Designing a nanobody against a Chloroflexota HMG-CoA reductase

Our target was hydroxymethylglutaryl-CoA reductase from Chloroflexota, possibly just one domain of it.

Target sequence: MKIPGFILKRLYVKSSLRRVPGGFQFQLRNSLGSGYAKRVLPLKIDAFTVLPGKTSFEVDGKSTNFEDVDESTPFTLGMNKTTTIRCEYNDLSSGLHTIEMSFEVAGLGILSFNFSDFIE

The site took in a helix bearing G5, F6 and K9, strand stretches at L96–T98 and N114–F118, and loop residues including K14, S15 and E120. Every structure and outcome here was computed by a model, and nothing was measured at the bench.

Starting nanobody: EVQLVESGGGLVQPGGSLRLSCAASGSTLIIEYMAWYRQAPGKGRELVAGINDEDHTVYADSVKGRFTISRDNAKNTLYLQMNSLRPEDTAVYYCAFLIDDRARDRETLYWGQGTLVTVSS

The predicted pose of the binder on its target:
Amino acid sequence: MKIPGFILKRLYVKSSLRRVPGGFQFQLRNSLGSGYAKRVLPLKIDAFTVLPGKTSFEVDGKSTNFEDVDESTPFTLGMNKTTTIRCEYNDLSSGLHTIEMSFEVAGLGILSFNFSDFIE
Amino acid sequence: EVQLVESGGGLVQPGGSLRLSCAASGSTLIIEYMAWYRQAPGKGRELVAGINDEDHTVYADSVKGRFTISRDNAKNTLYLQMNSLRPEDTAVYYCAFLIDDRARDRETLYWGQGTLVTVSS
């Protein structure tokens, strides 16, 4: 692994995990460096895998499903841009939850991190 | 190995107050999140209150306005001030610390042994 997970988890905007109609959302903000991912792996929530068609990201008003990410439609975290991850998953109890993100970055392979936060 | 020790539980009349404490053993801990959970006989463990390392707090609806969570970073200690106690607050209270182990690149959730709170006339 070339970038430690505890460094990558700084992408997560603390306290941004919250319920929304149809599921939940959280936010990422890139202060680490430029890059793009040609594939985003399914989210895991407390070790359960969420279907890629049920998860999307939004930046600058544009929304893209995880399953649609490829080399022509990459997942890109612009410097200091906020990206909202929305997940159609309603079975999330109040309390602490752990979310794992994994993505494939050209030149670096698969990078993974997890974070834990509270949802009301 | 991190160990959490709760204290401050006991028997109190309805309307009374208790203050719970939870101290973590060990030096130089990176504590991401601290919380109180409780478990009444025959029921599941439920969140009572939580606080993160930026002092953002959350509370269960059933305790809002009556309970206050706080922490002392220098002592790695978590507190719960419980006011206006009701019989339904009777439970074993557990503290939980989420601790970042950067050497192993993982977070581990540690639980205390529990302290009993009984609210009865």

Numbering runs sequentially along each chain, not by an antibody scheme. All swaps were in the nanobody. The starting design, our first running best, could not be placed reliably on the target.

Trial 1. We began with L98F in CDR3, where the leucine had no known partner. The prediction classed it as affinity-reducing. The model still found no dependable pose, so contacts offered no explanation.

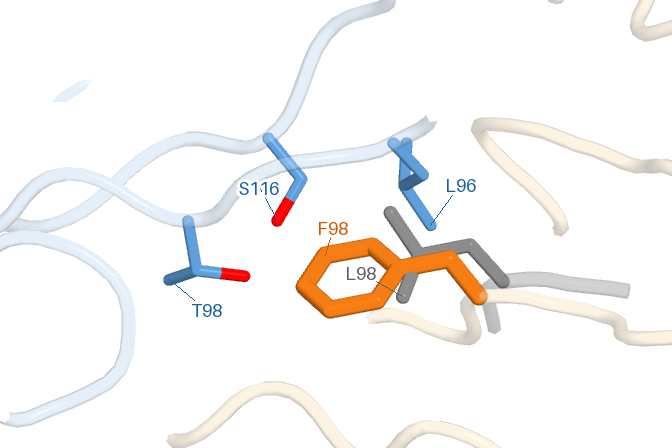
L98F beside target L96, T98 and S116, with the old side chain gray, the new one orange and target residues blue. Throughout, dashed lines are the polar contacts of just the one model drawn; the text goes by what most predictions agree on, which may be fewer bonds.

Trial 2. D100F and E107V replaced two CDR3 acids, neither with established contacts. What they produced was weaker predicted binding. The placement stayed uncertain, and neither swap could be singled out.

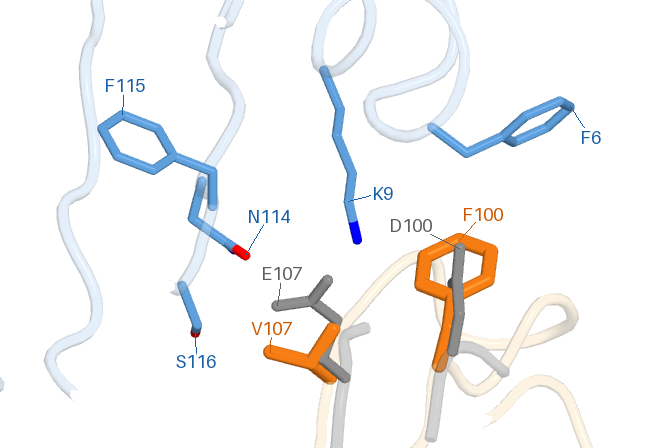
D100F and E107V with target F6, K9, N114 and S116.

Trial 3. Next came D100F alone, again from the unplaced starting design. It made predicted binding weaker. No convincing pose emerged, but an aromatic ring evidently was no substitute for this acid.

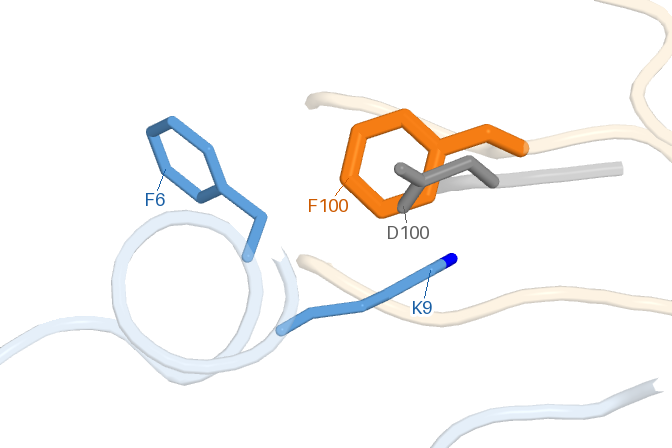
D100F with target F6 and K9.

Trial 4. D105W put a bulky ring in place of another CDR3 acid with no known partner. The modelled complex appeared less stable than the running best. With the pose still unresolved, the reason stayed unknown.

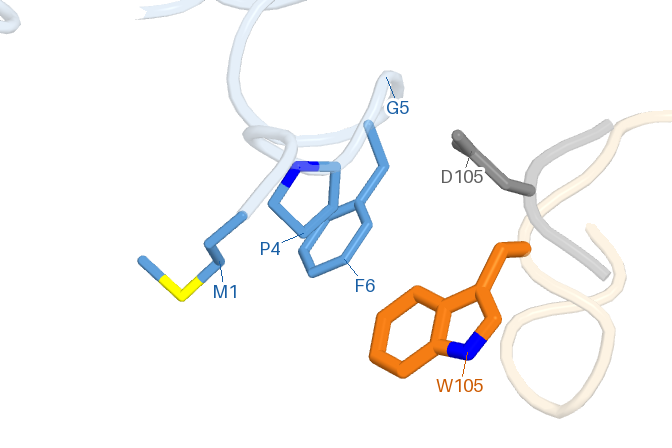
D105W with target P4, G5 and F6.

Trial 5. Y33H in CDR1 came with D101S in CDR3; neither old residue had defined contacts. The pair was likely a large improvement, by the model's reckoning, and became the running best. Now there was a pose. H33 lay against target L96, S116, D117 and F118 and hydrogen-bonded to the S116 backbone, while S101 made no lasting contact. A compact polar ring may suit that partly greasy, partly polar strand surface, though the swaps were never separated.

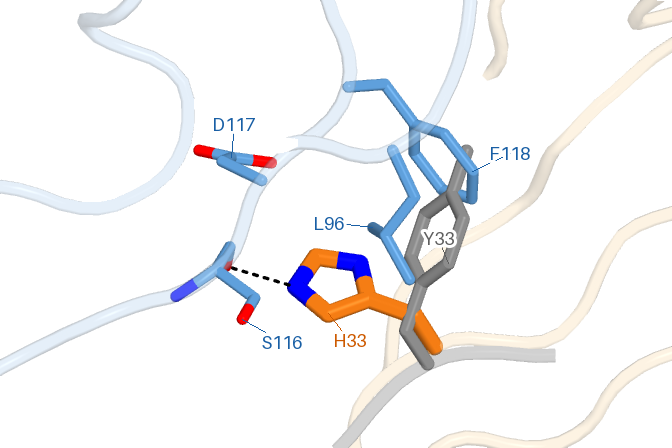
Y33H with target L96, S116, D117 and F118.

Trial 6. D100Y replaced the CDR3 aspartate, which now formed a salt bridge with target K9. This binder was predicted to stick worse than the running best. The tyrosine only grazed target F6, probably a poor exchange for a charge pair.

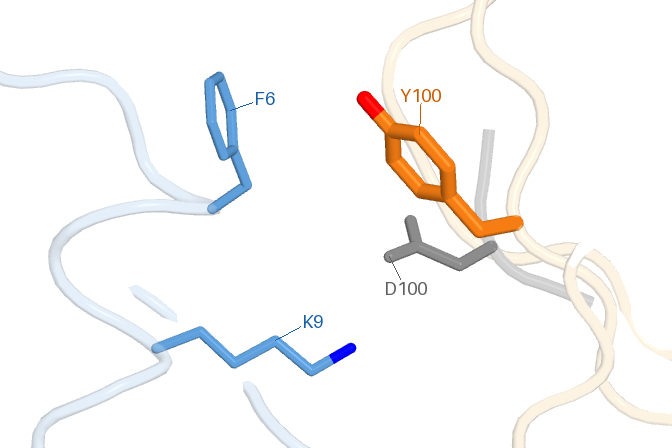
D100Y with target F6 and K9.

Trial 7. E107V, in CDR3, removed another salt bridge to target K9. It was classed as affinity-neutral in the prediction and was not kept. The valine brushed target K9, N114 and S116, and the bridge from binder K64 to target E120 also disappeared. Perhaps K9 could spare this partner while binder D100 remained.

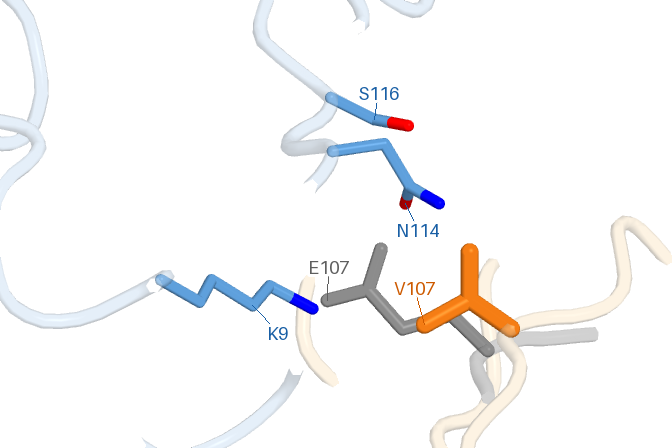
E107V with target K9, N114 and S116.

Trial 8. H33W enlarged the CDR1 ring that rested on target L96 and S116–F118. The result was far weaker predicted binding. The model could no longer place the nanobody. Tryptophan was probably too large here, as the original tyrosine may have been.

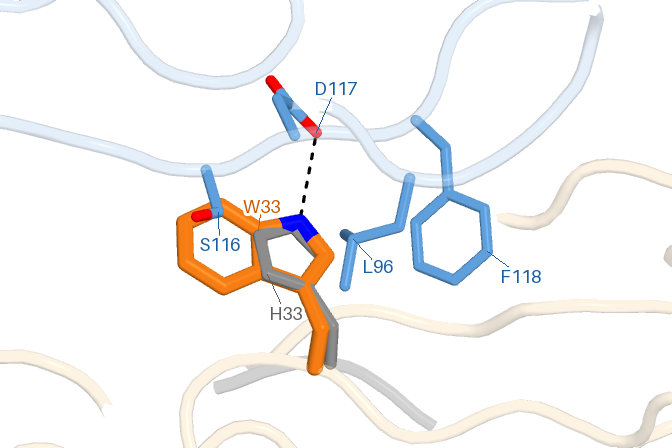
H33W with target L96, S116, D117 and F118.

Trial 9. H56R in CDR2 arrived with L98A, E107V and T108S in CDR3. H56 had hydrogen-bonded to target S15, L98 had touched L96, E107 had paired with K9, and T108 had no regular partner. Together the swaps made predicted binding much stronger, and all were carried forward.

R56 and A98 kept their predecessors' contacts, S108 stayed unengaged, and V107 made a backbone hydrogen bond to target N114. Binder E32 gained a hydrogen bond to target S116, and H33 traded its bond to the S116 backbone for bonds to S116 and D117. The bridge from binder K64 to target E120 was lost. The nanobody may have settled better against the strand, but no one swap could take credit, and E107V alone had been neutral.

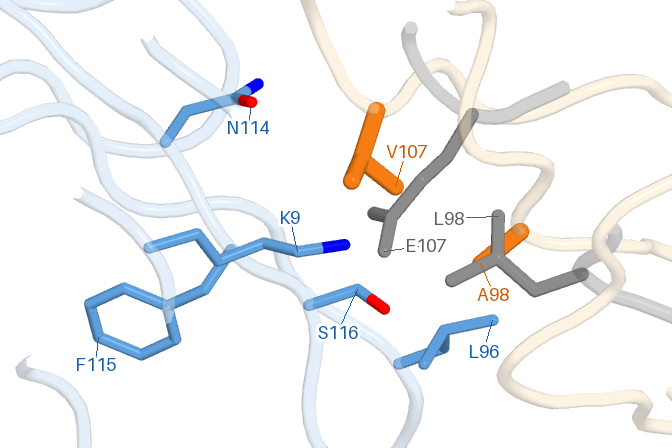
L98A and E107V with target K9, L96, N114 and S116.

Trial 10. L109I reshaped a CDR3 side chain lying on target L96 and T98. Carrying it, the modelled complex appeared more stable, and this became the running best. Isoleucine reached target H97 as well, although binder D105 lost its packing against target P4. Branching nearer the backbone plausibly fitted this strand better.

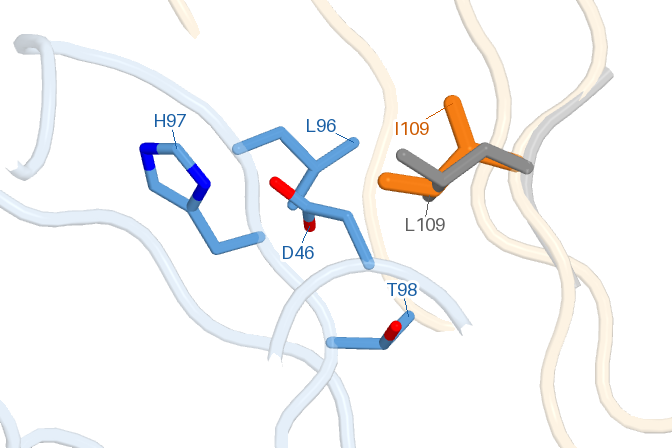
L109I with target L96, H97 and T98.

Trial 11. R102Q and R106I removed two CDR3 arginines, the first resting on target F6, the second just skimming N114. The prediction marked this as a major setback. Yet both contacts survived, and new ones appeared elsewhere, including binder Y37 against target G95. The contacts did not explain the drop; lost positive charge was one possibility.

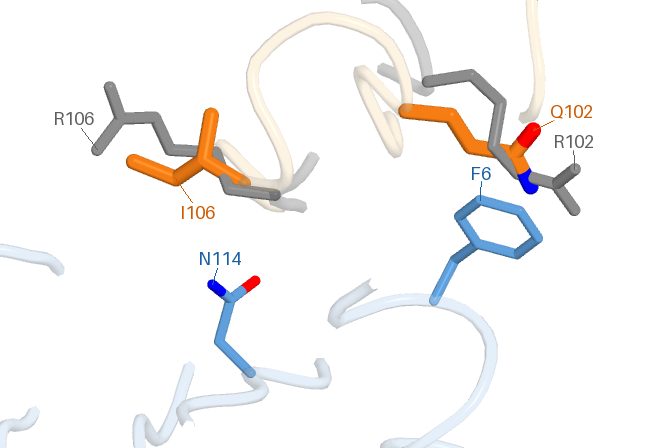
R102Q and R106I with target F6 and N114.

Trial 12. I109V shortened the CDR3 residue spanning target L96, H97 and T98. The binder was expected to hold on less well than the running best. Valine reached only L96. Binder V107 gained packing on target K9, but binder E32 and H33 lost their hydrogen bonds to S116. Branching alone seemed insufficient without isoleucine's extra carbon.

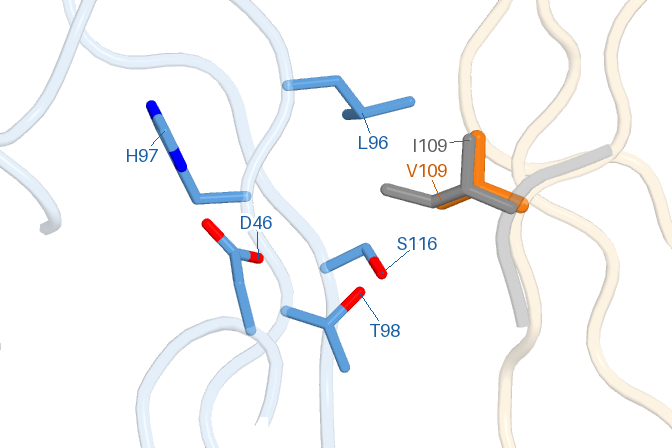
I109V with target L96, H97, T98 and S116.

Trial 13. D53G in CDR2 and R102N in CDR3 altered a salt bridge partner of target K14 and the arginine on F6. The predicted classification was strongly affinity-reducing. No reliable pose remained. Losing either the charge pair or the long side chain could have been responsible.

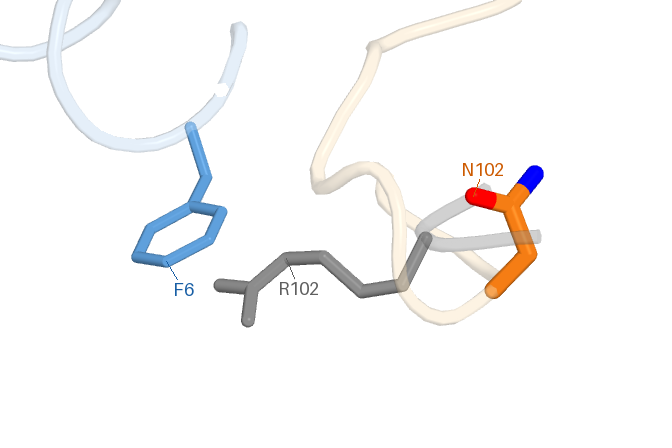
R102N with target F6.

Trial 14. H33R and A35L changed two CDR1 residues that both touched target F118, with H33 also bonding to S116 and D117. They produced much weaker predicted binding. The placement became uncertain. Two longer side chains may have crowded this surface, though their effects could not be separated.

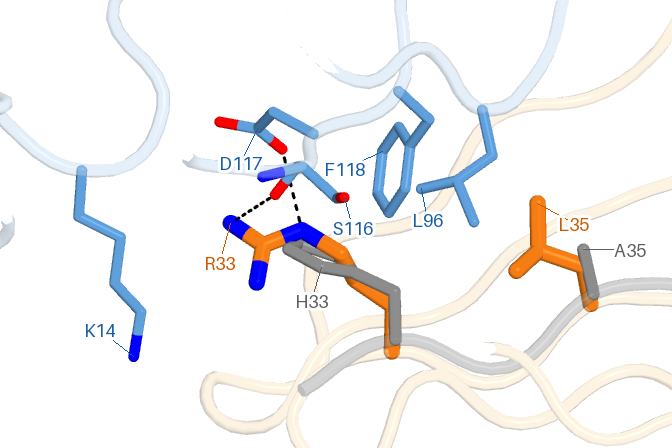
H33R and A35L with target L96, S116, D117 and F118.

Trial 15. Here we had E32D in CDR1, I51Y in CDR2, and R102Y and R106E in CDR3. E32 had bonded to target K9 and S116, I51 had grazed F118, R102 had lain on F6, and R106 had brushed N114. The set made computed binding far weaker. No trustworthy pose survived; a shorter acid, added rings or the reversed charge might each have contributed.

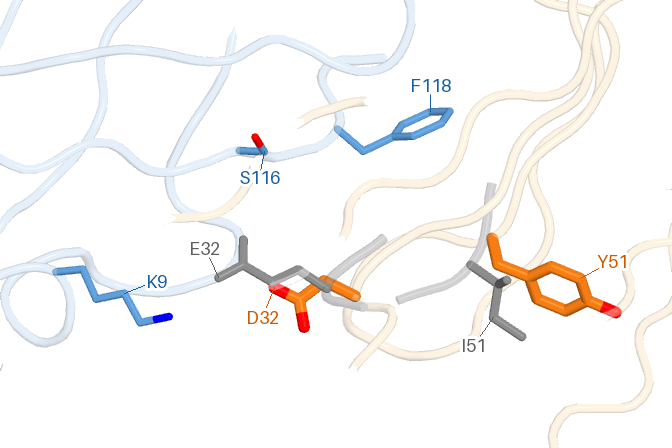
E32D and I51Y with target K9, S116 and F118.

Trial 16. E32L in CDR1 joined R56D in CDR2 and R102Q and D105N in CDR3. E32 had held target K9 and S116, R56 by now only skimmed S15, R102 had covered F6, and D105 had hydrogen-bonded to the backbone of G5 and F6. The modelled complex appeared far less stable than the running best. It had no settled pose, perhaps because several polar contacts were disturbed at once.

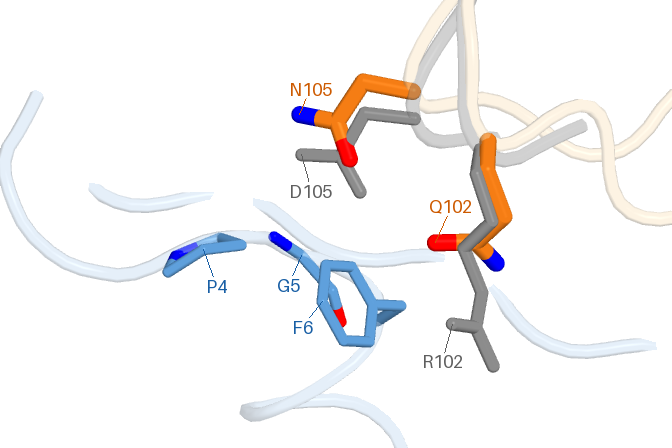
D105N and R102Q with target P4, G5 and F6, the variant laid onto the earlier design's pose.

The overall best was the design from trial 10, carrying Y33H, H56R, L98A, D101S, E107V, T108S and L109I. It had a confidently modelled interface and far better predicted binding than the start.

Final nanobody: EVQLVESGGGLVQPGGSLRLSCAASGSTLIIEHMAWYRQAPGKGRELVAGINDEDRTVYADSVKGRFTISRDNAKNTLYLQMNSLRPEDTAVYYCAFAIDSRARDRVSIYWGQGTLVTVSS

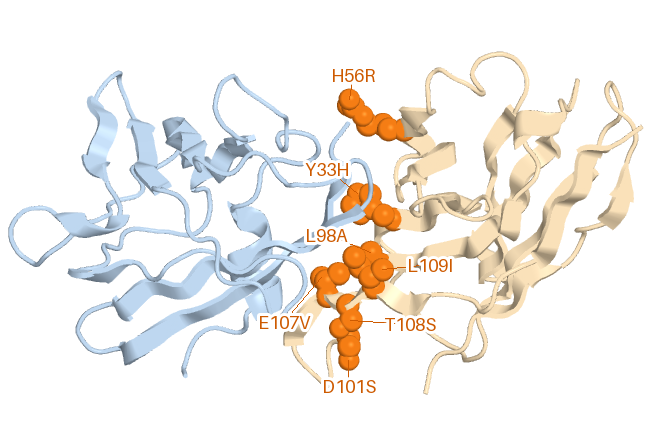
The final complex, target pale blue and binder pale orange, with side chains that differ from the start as orange spheres.

So what did this target want? Along its strands, the predictions favored a close fit: histidine at binder position 33 for packing and hydrogen bonds, and isoleucine at 109, ahead of leucine or valine, across target L96–T98. Small hydrophobic residues at binder 35, 58 and 98 covered target F118 and L96, while binder Y37 and V107 supplied hydrogen bonds involving backbone.

Around that core, the favored design met target lysines with acids: binder E32 and D100 for K9, and D53 and E54 for K14. Binder R102 and D105 held the helix at target G5 and F6. The predictions argued against tryptophan at binder 33 and aromatic rings at 100. Every variant that replaced R102 also fared far worse, though always alongside other swaps, so the evidence for keeping it was only suggestive.